# Nanobody edits against a bacterial 6-phospho-beta-glucosidase

The starting design is a 118-residue nanobody (VHH) modelled against a stretch of bacterial 6-phospho-beta-glucosidase. All structures and effects on binding described here come from computer prediction, not from experiments.

Target sequence: MSQKLKVVTIGGGSSYTPELLEGFIKRYHELPVSELWLVDVEGGKAKLDIIFDLCQRMIDNAGVPMKLYKTLDRREALKDADFVTTQLRVGQLPARELDERIH

Starting nanobody: QVQLQESGGGLVQAGGSLRLSCAGSGRTSSIYNMAWFRQAPGKEREFVSSIRLSDGRTVYRDSVKGRFTIARDNAANAVYLQMNSLKPEDTAVYYCAANEGFIFLLYWGQGTQVTVSS

A model of the two together, with the target as the first chain:
Amino acid sequence: MSQKLKVVTIGGGSSYTPELLEGFIKRYHELPVSELWLVDVEGGKAKLDIIFDLCQRMIDNAGVPMKLYKTLDRREALKDADFVTTQLRVGQLPARELDERIH
Amino acid sequence: QVQLQESGGGLVQAGGSLRLSCAGSGRTSSIYNMAWFRQAPGKEREFVSSIRLSDGRTVYRDSVKGRFTIARDNAANAVYLQMNSLKPEDTAVYYCAANEGFIFLLYWGQGTQVTVSS
Repeated sequence: MSQKLKVVTIGGGSSYTPELLEGFIKRYHELPVSELWLVDVEGGKAKLDIIFDLCQRMIDNAGVPMKLYKTLDRREALKDADFVTTQLRVGQLPARELDERIH
Repeated sequence: QVQLQESGGGLVQAGGSLRLSCAGSGRTSSIYNMAWFRQAPGKEREFVSSIRLSDGRTVYRDSVKGRFTIARDNAANAVYLQMNSLKPEDTAVYYCAANEGFIFLLYWGQGTQVTVSS
């Protein structure tokens, strides 16, 4: 079976999502994420769409074989997910650990 | 909160087998998956295999598929990596990692050395 690593980011319409993505791109050889799903709620749709477009451009520029998805349906996103993360404002996440992993 | 301890590493001849164990302790009820990574000297750490604890879904790096098998023992809060047909390029420190389901946070073990000699 072909390798397929699916990562789901809850609260993916966060302005911190591009930094998280940059970390996945830089560490693609460590963790070859094939699918990254950005999940948010209906009230966050406008920001999710903006963040999605930015992240898609980042992936295209980096040239990694990562597919980007967005959805408002958490259950759809979590189906067959291999890793899950939550986007909160800085200071609620273990930001130091995420920064170290991204770099 | 979660402590991971690897064991089972060692020196083995090419073509041989090893079984790695990773025991979890502490607050393990929120762990979504467990995974193995490895790091060879002078190289970046790389994903080897993962298993989702709820249903046992597994993923393998292509270079180990068919040779390595990840398994879980939820009662023991443990995962195992059966490594068969070992090659010198499998030589690395192997790390166990755990992903907490609502926060992207990998808990890491201290690593166990695997050395495959020809």

Residues are numbered sequentially along each chain, not by an antibody scheme. Target residues are always marked as such, and all others belong to the nanobody.

The nanobody sits against the target's D80–D82 loop and the strand that follows, F83–T86. N33, F47, N99, F104 and L106 surround target F83, while R52 and R57 in CDR2 form salt bridges to the loop. Framework residues F37, R45 and F47 meet target E30. Each mutant is made from, and compared with, the baseline: the best design so far.

## 1. N33L and R52W

N33 in CDR1 hydrogen-bonds to the backbone of target D82, and R52 pairs with target D80. What happens with N33L and R52W?

Prediction: The mutant is a poorer predicted binder, with no reliable placement on the target. Leucine cannot make the side-chain hydrogen bond, and tryptophan may be too bulky here. Either could be responsible.

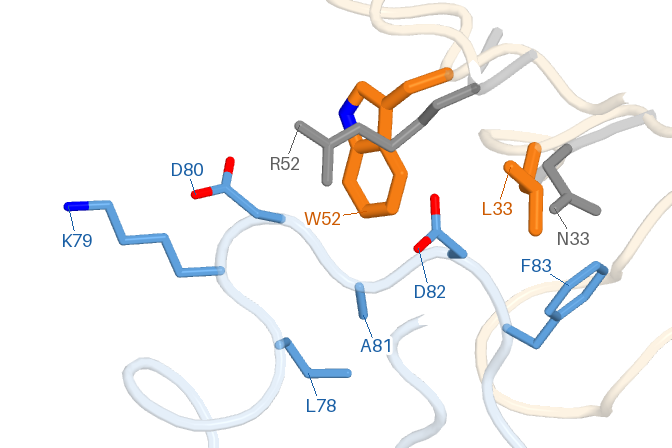
R52W and N33L near target D80–F83, with old side chains in gray, new ones in orange and target residues in blue. Only one of the repeated predictions is pictured each time, with dashes for its possible hydrogen bonds; some don't hold up in repeat predictions, and the text doesn't count them.

## 2. S29F and D55T

Neither S29 in CDR1 nor D55 in CDR2 steadily touches the target. Do S29F and D55T matter?

Prediction: Predicted binding is weaker, and the binding position becomes uncertain. Contacts do not explain this, though the edits might alter the loops' shapes.

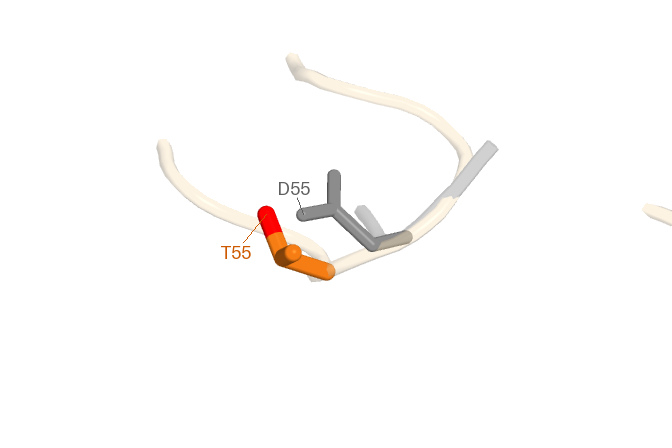
D55T, with no target residue close enough to draw.

## 3. Y32F and I103D

Y32 in CDR1 lies against target A81, D82 and V84 and hydrogen-bonds to the backbone of target A81. I103 in CDR3 grazes target V84–T86. How do Y32F and I103D fare?

Prediction: The pair is predicted to boost binding greatly and becomes the baseline. The nanobody shifts: F32 rests on target V84, and D103 only brushes target T86. A35 and F37 reach target F83, and E44 forms a salt bridge with target R27, while some contacts with target E30 disappear. The tyrosine's hydrogen bond seems dispensable, but neither edit can be credited alone.

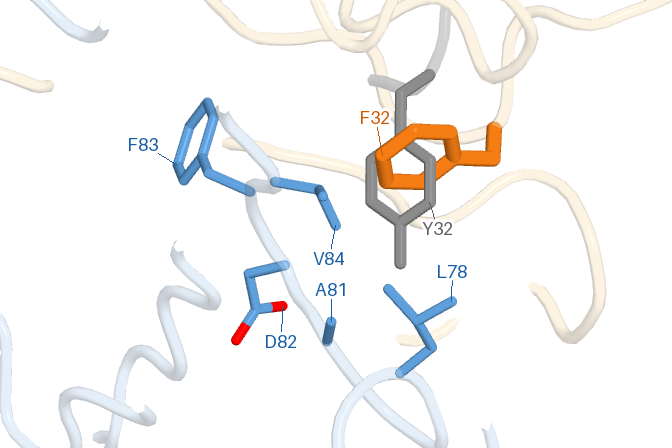
Y32F beside target A81–V84.

## 4. R52K and E100L

R52 now forms salt bridges with target D80 and D82, while E100 in CDR3 has no steady contact. What follows from R52K and E100L?

Prediction: Predicted binding is much weaker, and no dependable complex emerges. Lysine keeps the charge but may not reproduce arginine's hydrogen-bond geometry. The leucine could also contribute.

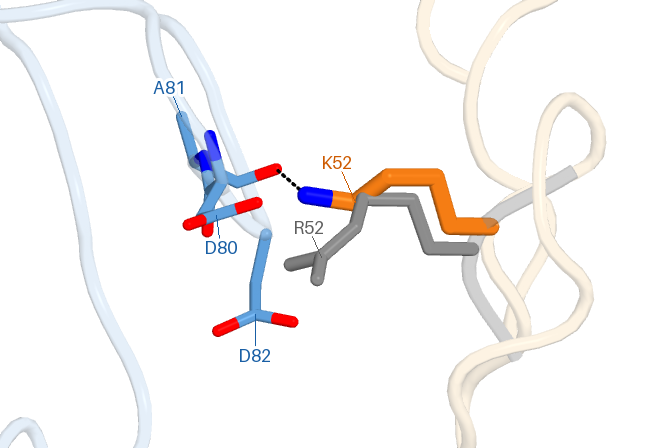
R52K beside target D80, A81 and D82.

## 5. T58V and F104K

T58 in CDR2 has a backbone hydrogen bond to target Q3. F104 in CDR3 lies against target I10, R74 and V84–T86. What do T58V and F104K do?

Prediction: They are predicted to diminish binding sharply, leaving the docking unresolved. Lysine probably suits this largely nonpolar patch poorly, especially near the positive target R74, though T58V may share the blame.

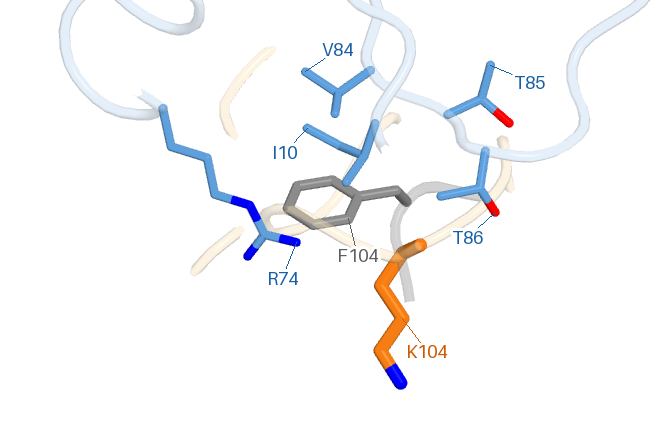
F104K among target I10, R74 and V84–T86.

## 6. A35M and F104Q

A35 in CDR1 touches target F83, and F104 covers the strand and target I10. How does the baseline respond to A35M and F104Q?

Prediction: This is a far poorer predicted binder, without a credible pose. Glutamine is neutral but polar and lacks the ring's broad surface, while methionine may crowd target F83.

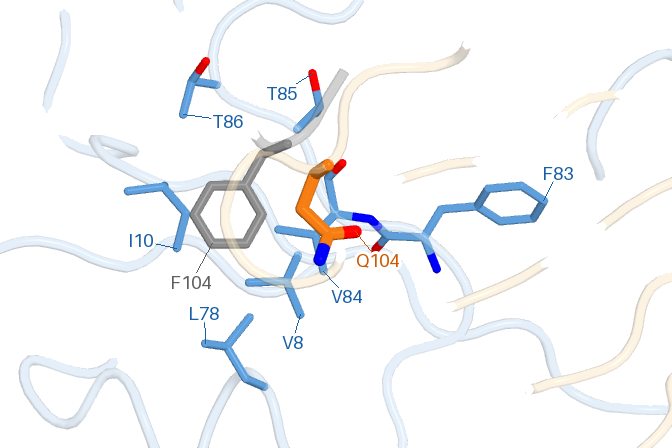
F104Q near target I10 and F83–T86.

## 7. F32Y and R52K

F32 contacts target V84, and R52 pairs with target D80 and D82. What is the effect of F32Y, which restores the original tyrosine, together with R52K?

Prediction: Predicted binding is far weaker, and the model cannot settle on an arrangement. Both mutants carrying R52K fare badly, which casts suspicion on lysine without isolating it.

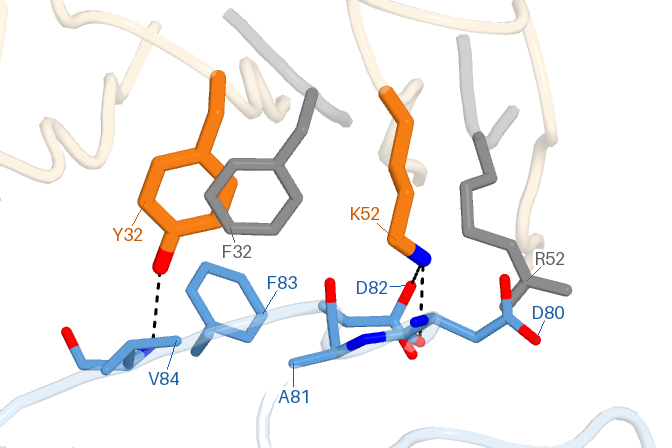
R52K and F32Y beside target D80–V84.

## 8. N33T and R52V

N33 hydrogen-bonds to the backbone of target D82, next to the salt bridges of R52. Where do N33T and R52V lead?

Prediction: The mutant is a better predicted binder and becomes the baseline. In a shifted pose, T33 keeps the hydrogen bond and touches target F83, while V52 only skims target A81 and D82. F32 gains contact with those two residues, and E44 loses its salt bridge. Position 52 evidently need not be charged, at least alongside T33. Compact side chains may let CDR1 settle against the target loop.

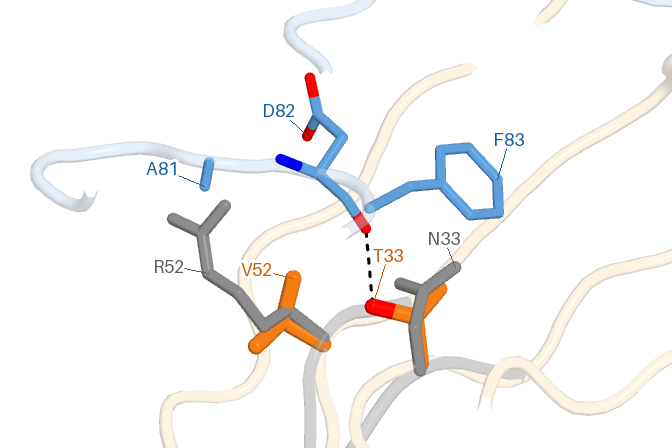
R52V and N33T beside target A81, D82 and F83.

## 9. R57V and F102W

R57 forms salt bridges with target D80 and D82 and hydrogen-bonds to that loop's backbone. F102 in CDR3 touches target L88, L93 and L98. What about R57V and F102W?

Prediction: Predicted binding is much weaker, with no trustworthy placement. With R52 already gone, valine removes the remaining arginine that pairs with the acidic loop, a plausible cause. Tryptophan's bulk may also interfere.

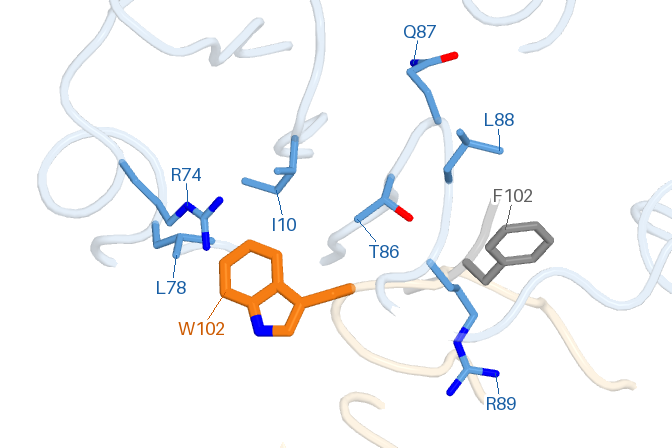
F102W near target I10, R74, L78 and T86–R89.

## 10. F102D and D103E

F102 meets the target's leucines, and D103 makes backbone hydrogen bonds with target T85 and T86. How do F102D and D103E compare?

Prediction: The edits are predicted to diminish binding greatly, and the complex is poorly defined. Aspartate is an unlikely partner for leucines, and the neighbouring acids may disturb CDR3's pairing with the strand.

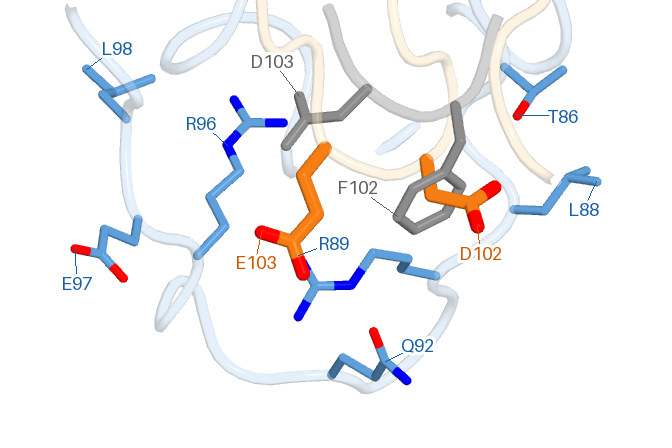
D103E and F102D near target T86, L88, R89 and L98.

## 11. G101R and Y107F

In CDR3, G101 shares a backbone hydrogen bond with target T86, while Y107 has no steady contact. What comes of G101R and Y107F?

Prediction: The result is a much poorer predicted binder whose position is unclear. Glycine may allow a turn or close approach that arginine cannot, though Y107F is not tested alone.

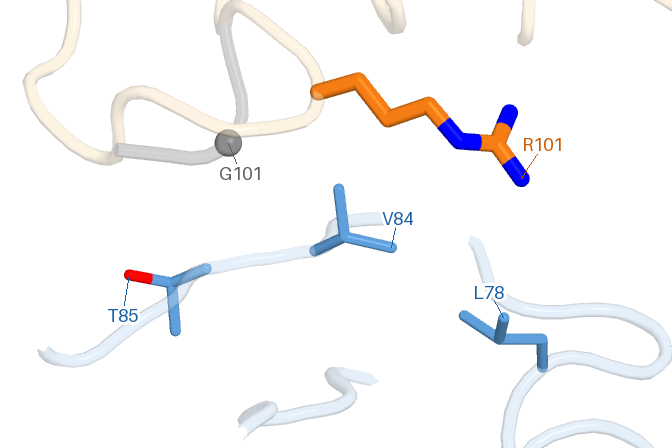
G101R near target L78, V84 and T85.

## 12. N99Y and Y107F

N99 in CDR3 touches target F83 and hydrogen-bonds to the backbone of target V84, while Y107 has no regular partner. How do N99Y and Y107F perform?

Prediction: Predicted binding is far weaker, and no convincing pose appears. Asparagine's short amide suits a strand's exposed backbone, and tyrosine probably cannot make the same bond.

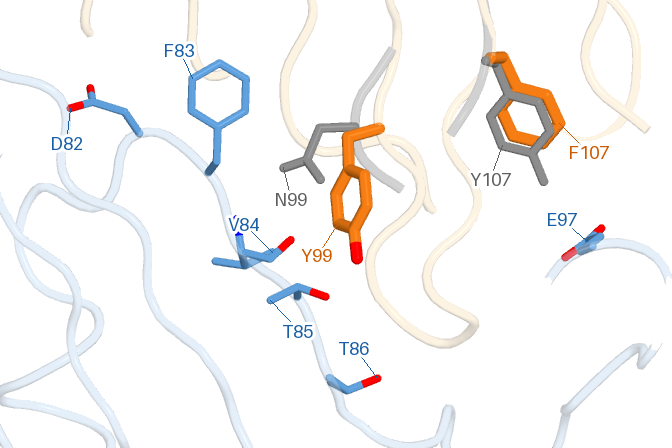
N99Y and Y107F, with target D82–T86 and E97.

## 13. F32V and Y107H

F32 now spans target A81–V84, and Y107 makes no lasting contact. What changes with F32V and Y107H?

Prediction: The pair is predicted to diminish binding substantially. V32 only grazes target V84, and H107 finds no steady partner. The nanobody shifts, bringing S50 and L106 onto target F83 but losing the hydrogen bonds of D62 to target S2 and D103 to target T86. Valine is probably too small to replace the ring.

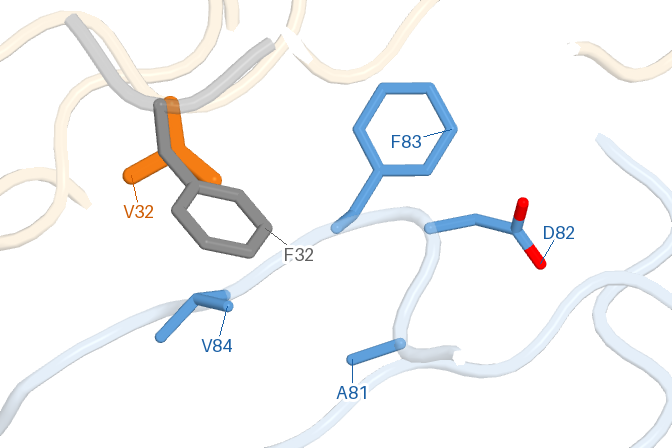
F32V beside target A81–V84.

## 14. S30G and N99L

S30 in CDR1 has no steady contact, whereas N99 bonds to the backbone of target V84. What results from S30G and N99L?

Prediction: This mutant is a far poorer predicted binder and cannot be placed reliably. Leucine is close to asparagine in size but lacks its amide, suggesting that the hydrogen bond matters. Glycine could also loosen CDR1.

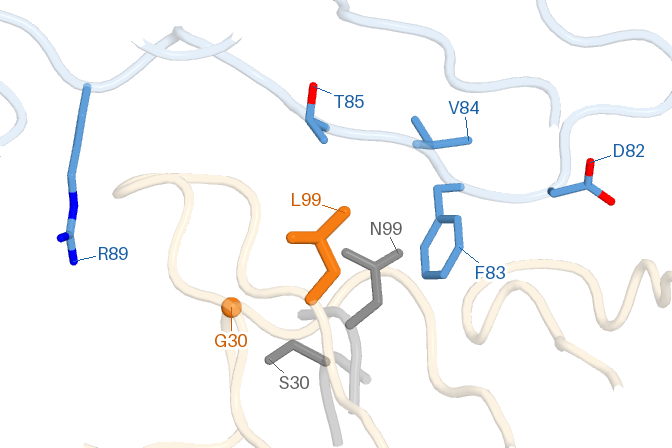
N99L and S30G, with target D82–T85 and R89.

## 15. E100D and L105T

Neither E100 nor L105 in CDR3 steadily touches the target. Do E100D and L105T make a difference?

Prediction: Predicted binding is much stronger, and the mutant becomes the baseline. D100 just brushes target V84, and T105 has no steady contact. As the pose shifts, F47 reaches target M1, and T58 and Y60 gain backbone hydrogen bonds to target Q3. G101 and D103 lose theirs to target T86. The edited residues' contacts do not explain the gain, which may come from a reshaped CDR3.

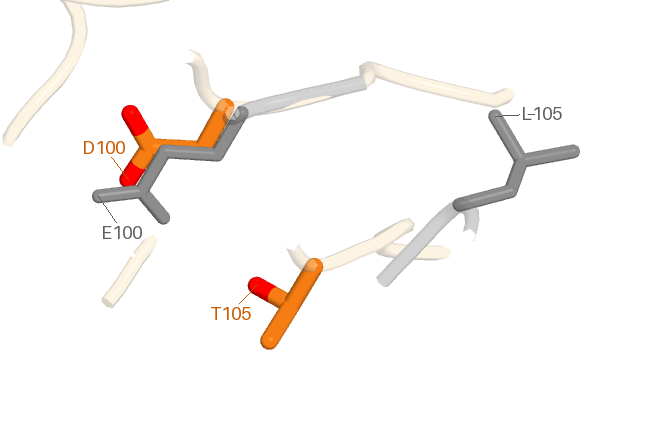
L105T and E100D, with no target residue close enough to draw.

## 16. S50F and F102M

S50 in CDR2 lightly touches target L5, D82 and F83, and F102 now has no steady contact. How do S50F and F102M turn out?

Prediction: The edits are predicted to diminish binding severely, leaving no well-defined complex. A ring at position 50 may crowd target F83, and the methionine's share is unknown.

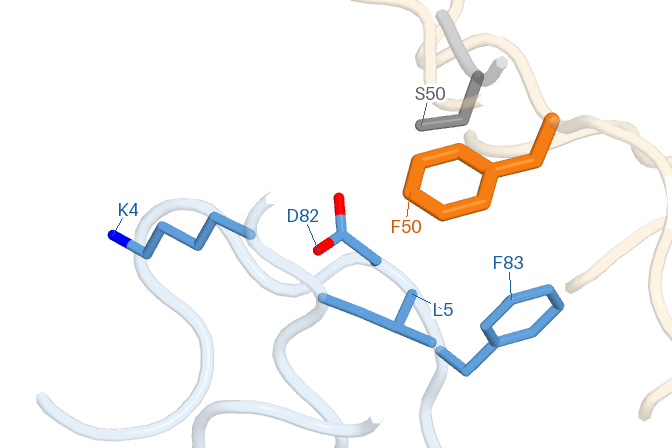
S50F near target K4, L5, D82 and F83.

## 17. S50T and F104L

S50 sits at the fringe of target F83, while F104 covers target I10 and V84–T86. What is expected of S50T and F104L?

Prediction: Predicted binding is weaker. T50 gains contact with target F83, but A35 and F47 lose it. L104 keeps the strand contacts yet misses target I10. Leucine seems to replace the ring only partly, and threonine may displace its neighbours.

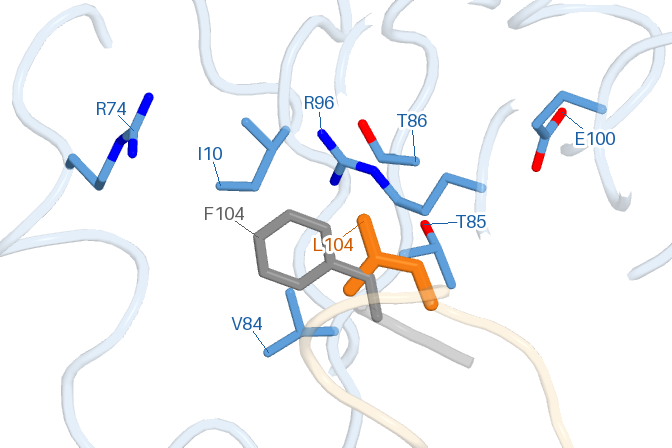
F104L near target I10, R74 and V84–T86.

## 18. T33D and R57K

T33 hydrogen-bonds to the backbone of target D82. R57 forms a salt bridge with that aspartate and bonds to the backbone of target D80 and A81. What happens with T33D and R57K?

Prediction: The mutant is a much poorer predicted binder, with an uncertain pose. Aspartate may be repelled by the acidic loop, and lysine offers fewer hydrogen-bond donors than arginine.

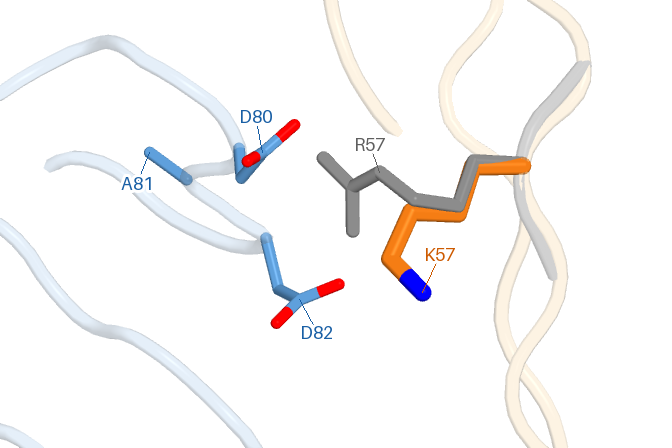
R57K beside target D80, A81 and D82.

## 19. N99Y and G101N

N99 still touches target F83 and bonds to the backbone of target V84, which G101 only grazes. How do N99Y and G101N fare?

Prediction: Predicted binding is far weaker, and the docking is again unresolved. Every mutant replacing N99 or G101 fares badly, consistent with a need for the amide and for a tight fit beside the strand.

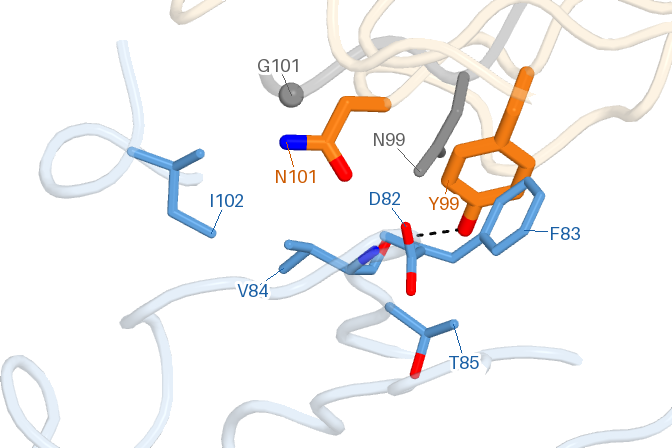
N99Y and G101N, with target D82–T85 and I102.

## The best design

Mutant 15 is the best overall, carrying Y32F, N33T, R52V, E100D, I103D and L105T. It is a far better predicted binder than the start, and its interface is modelled with confidence.

Final nanobody: QVQLQESGGGLVQAGGSLRLSCAGSGRTSSIFTMAWFRQAPGKEREFVSSIVLSDGRTVYRDSVKGRFTIARDNAANAVYLQMNSLKPEDTAVYYCAANDGFDFTLYWGQGTQVTVSS

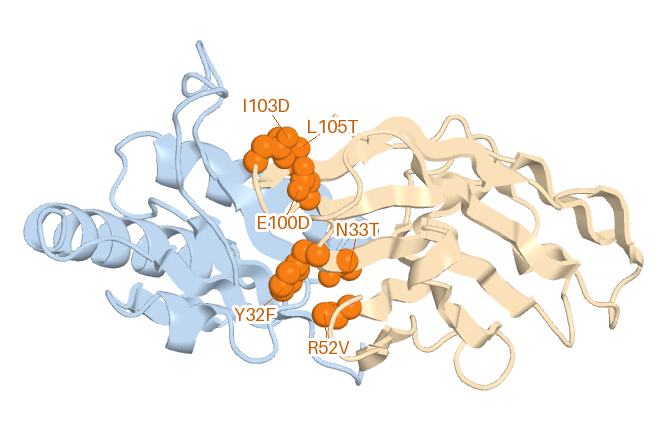
The final complex, with the target in pale blue, the nanobody in pale orange and side chains that differ from the start as orange spheres.

## What this target wants

Because edits come in pairs, preferences at single positions are inferences. The predictions favor a close fit around target F83, supplied by T33, A35, F47, N99 and L106, with a small residue at 50. They favor phenylalanine at 32, against target A81, D82 and V84, and at 104, against target I10 and the strand.

Exposed target backbone appears to suit short polar side chains: threonine at 33 for target D82 and asparagine at 99 for target V84. The acidic loop is best served by arginine at 57, while valine can occupy 52. F37, R45 and F47 hold the region around target E30, and T58, V59, Y60 and D62 meet the target's N-terminus. In CDR3, the predictions favor G101 and F102 alongside D100, D103 and T105, although these make little direct contact.

The changes to avoid, according to the predictions, are added bulk at 35, 50 or 101, loss of the rings at 32 or 104, replacement of N99, an acid at 33, and lysine in place of arginine at the acidic loop.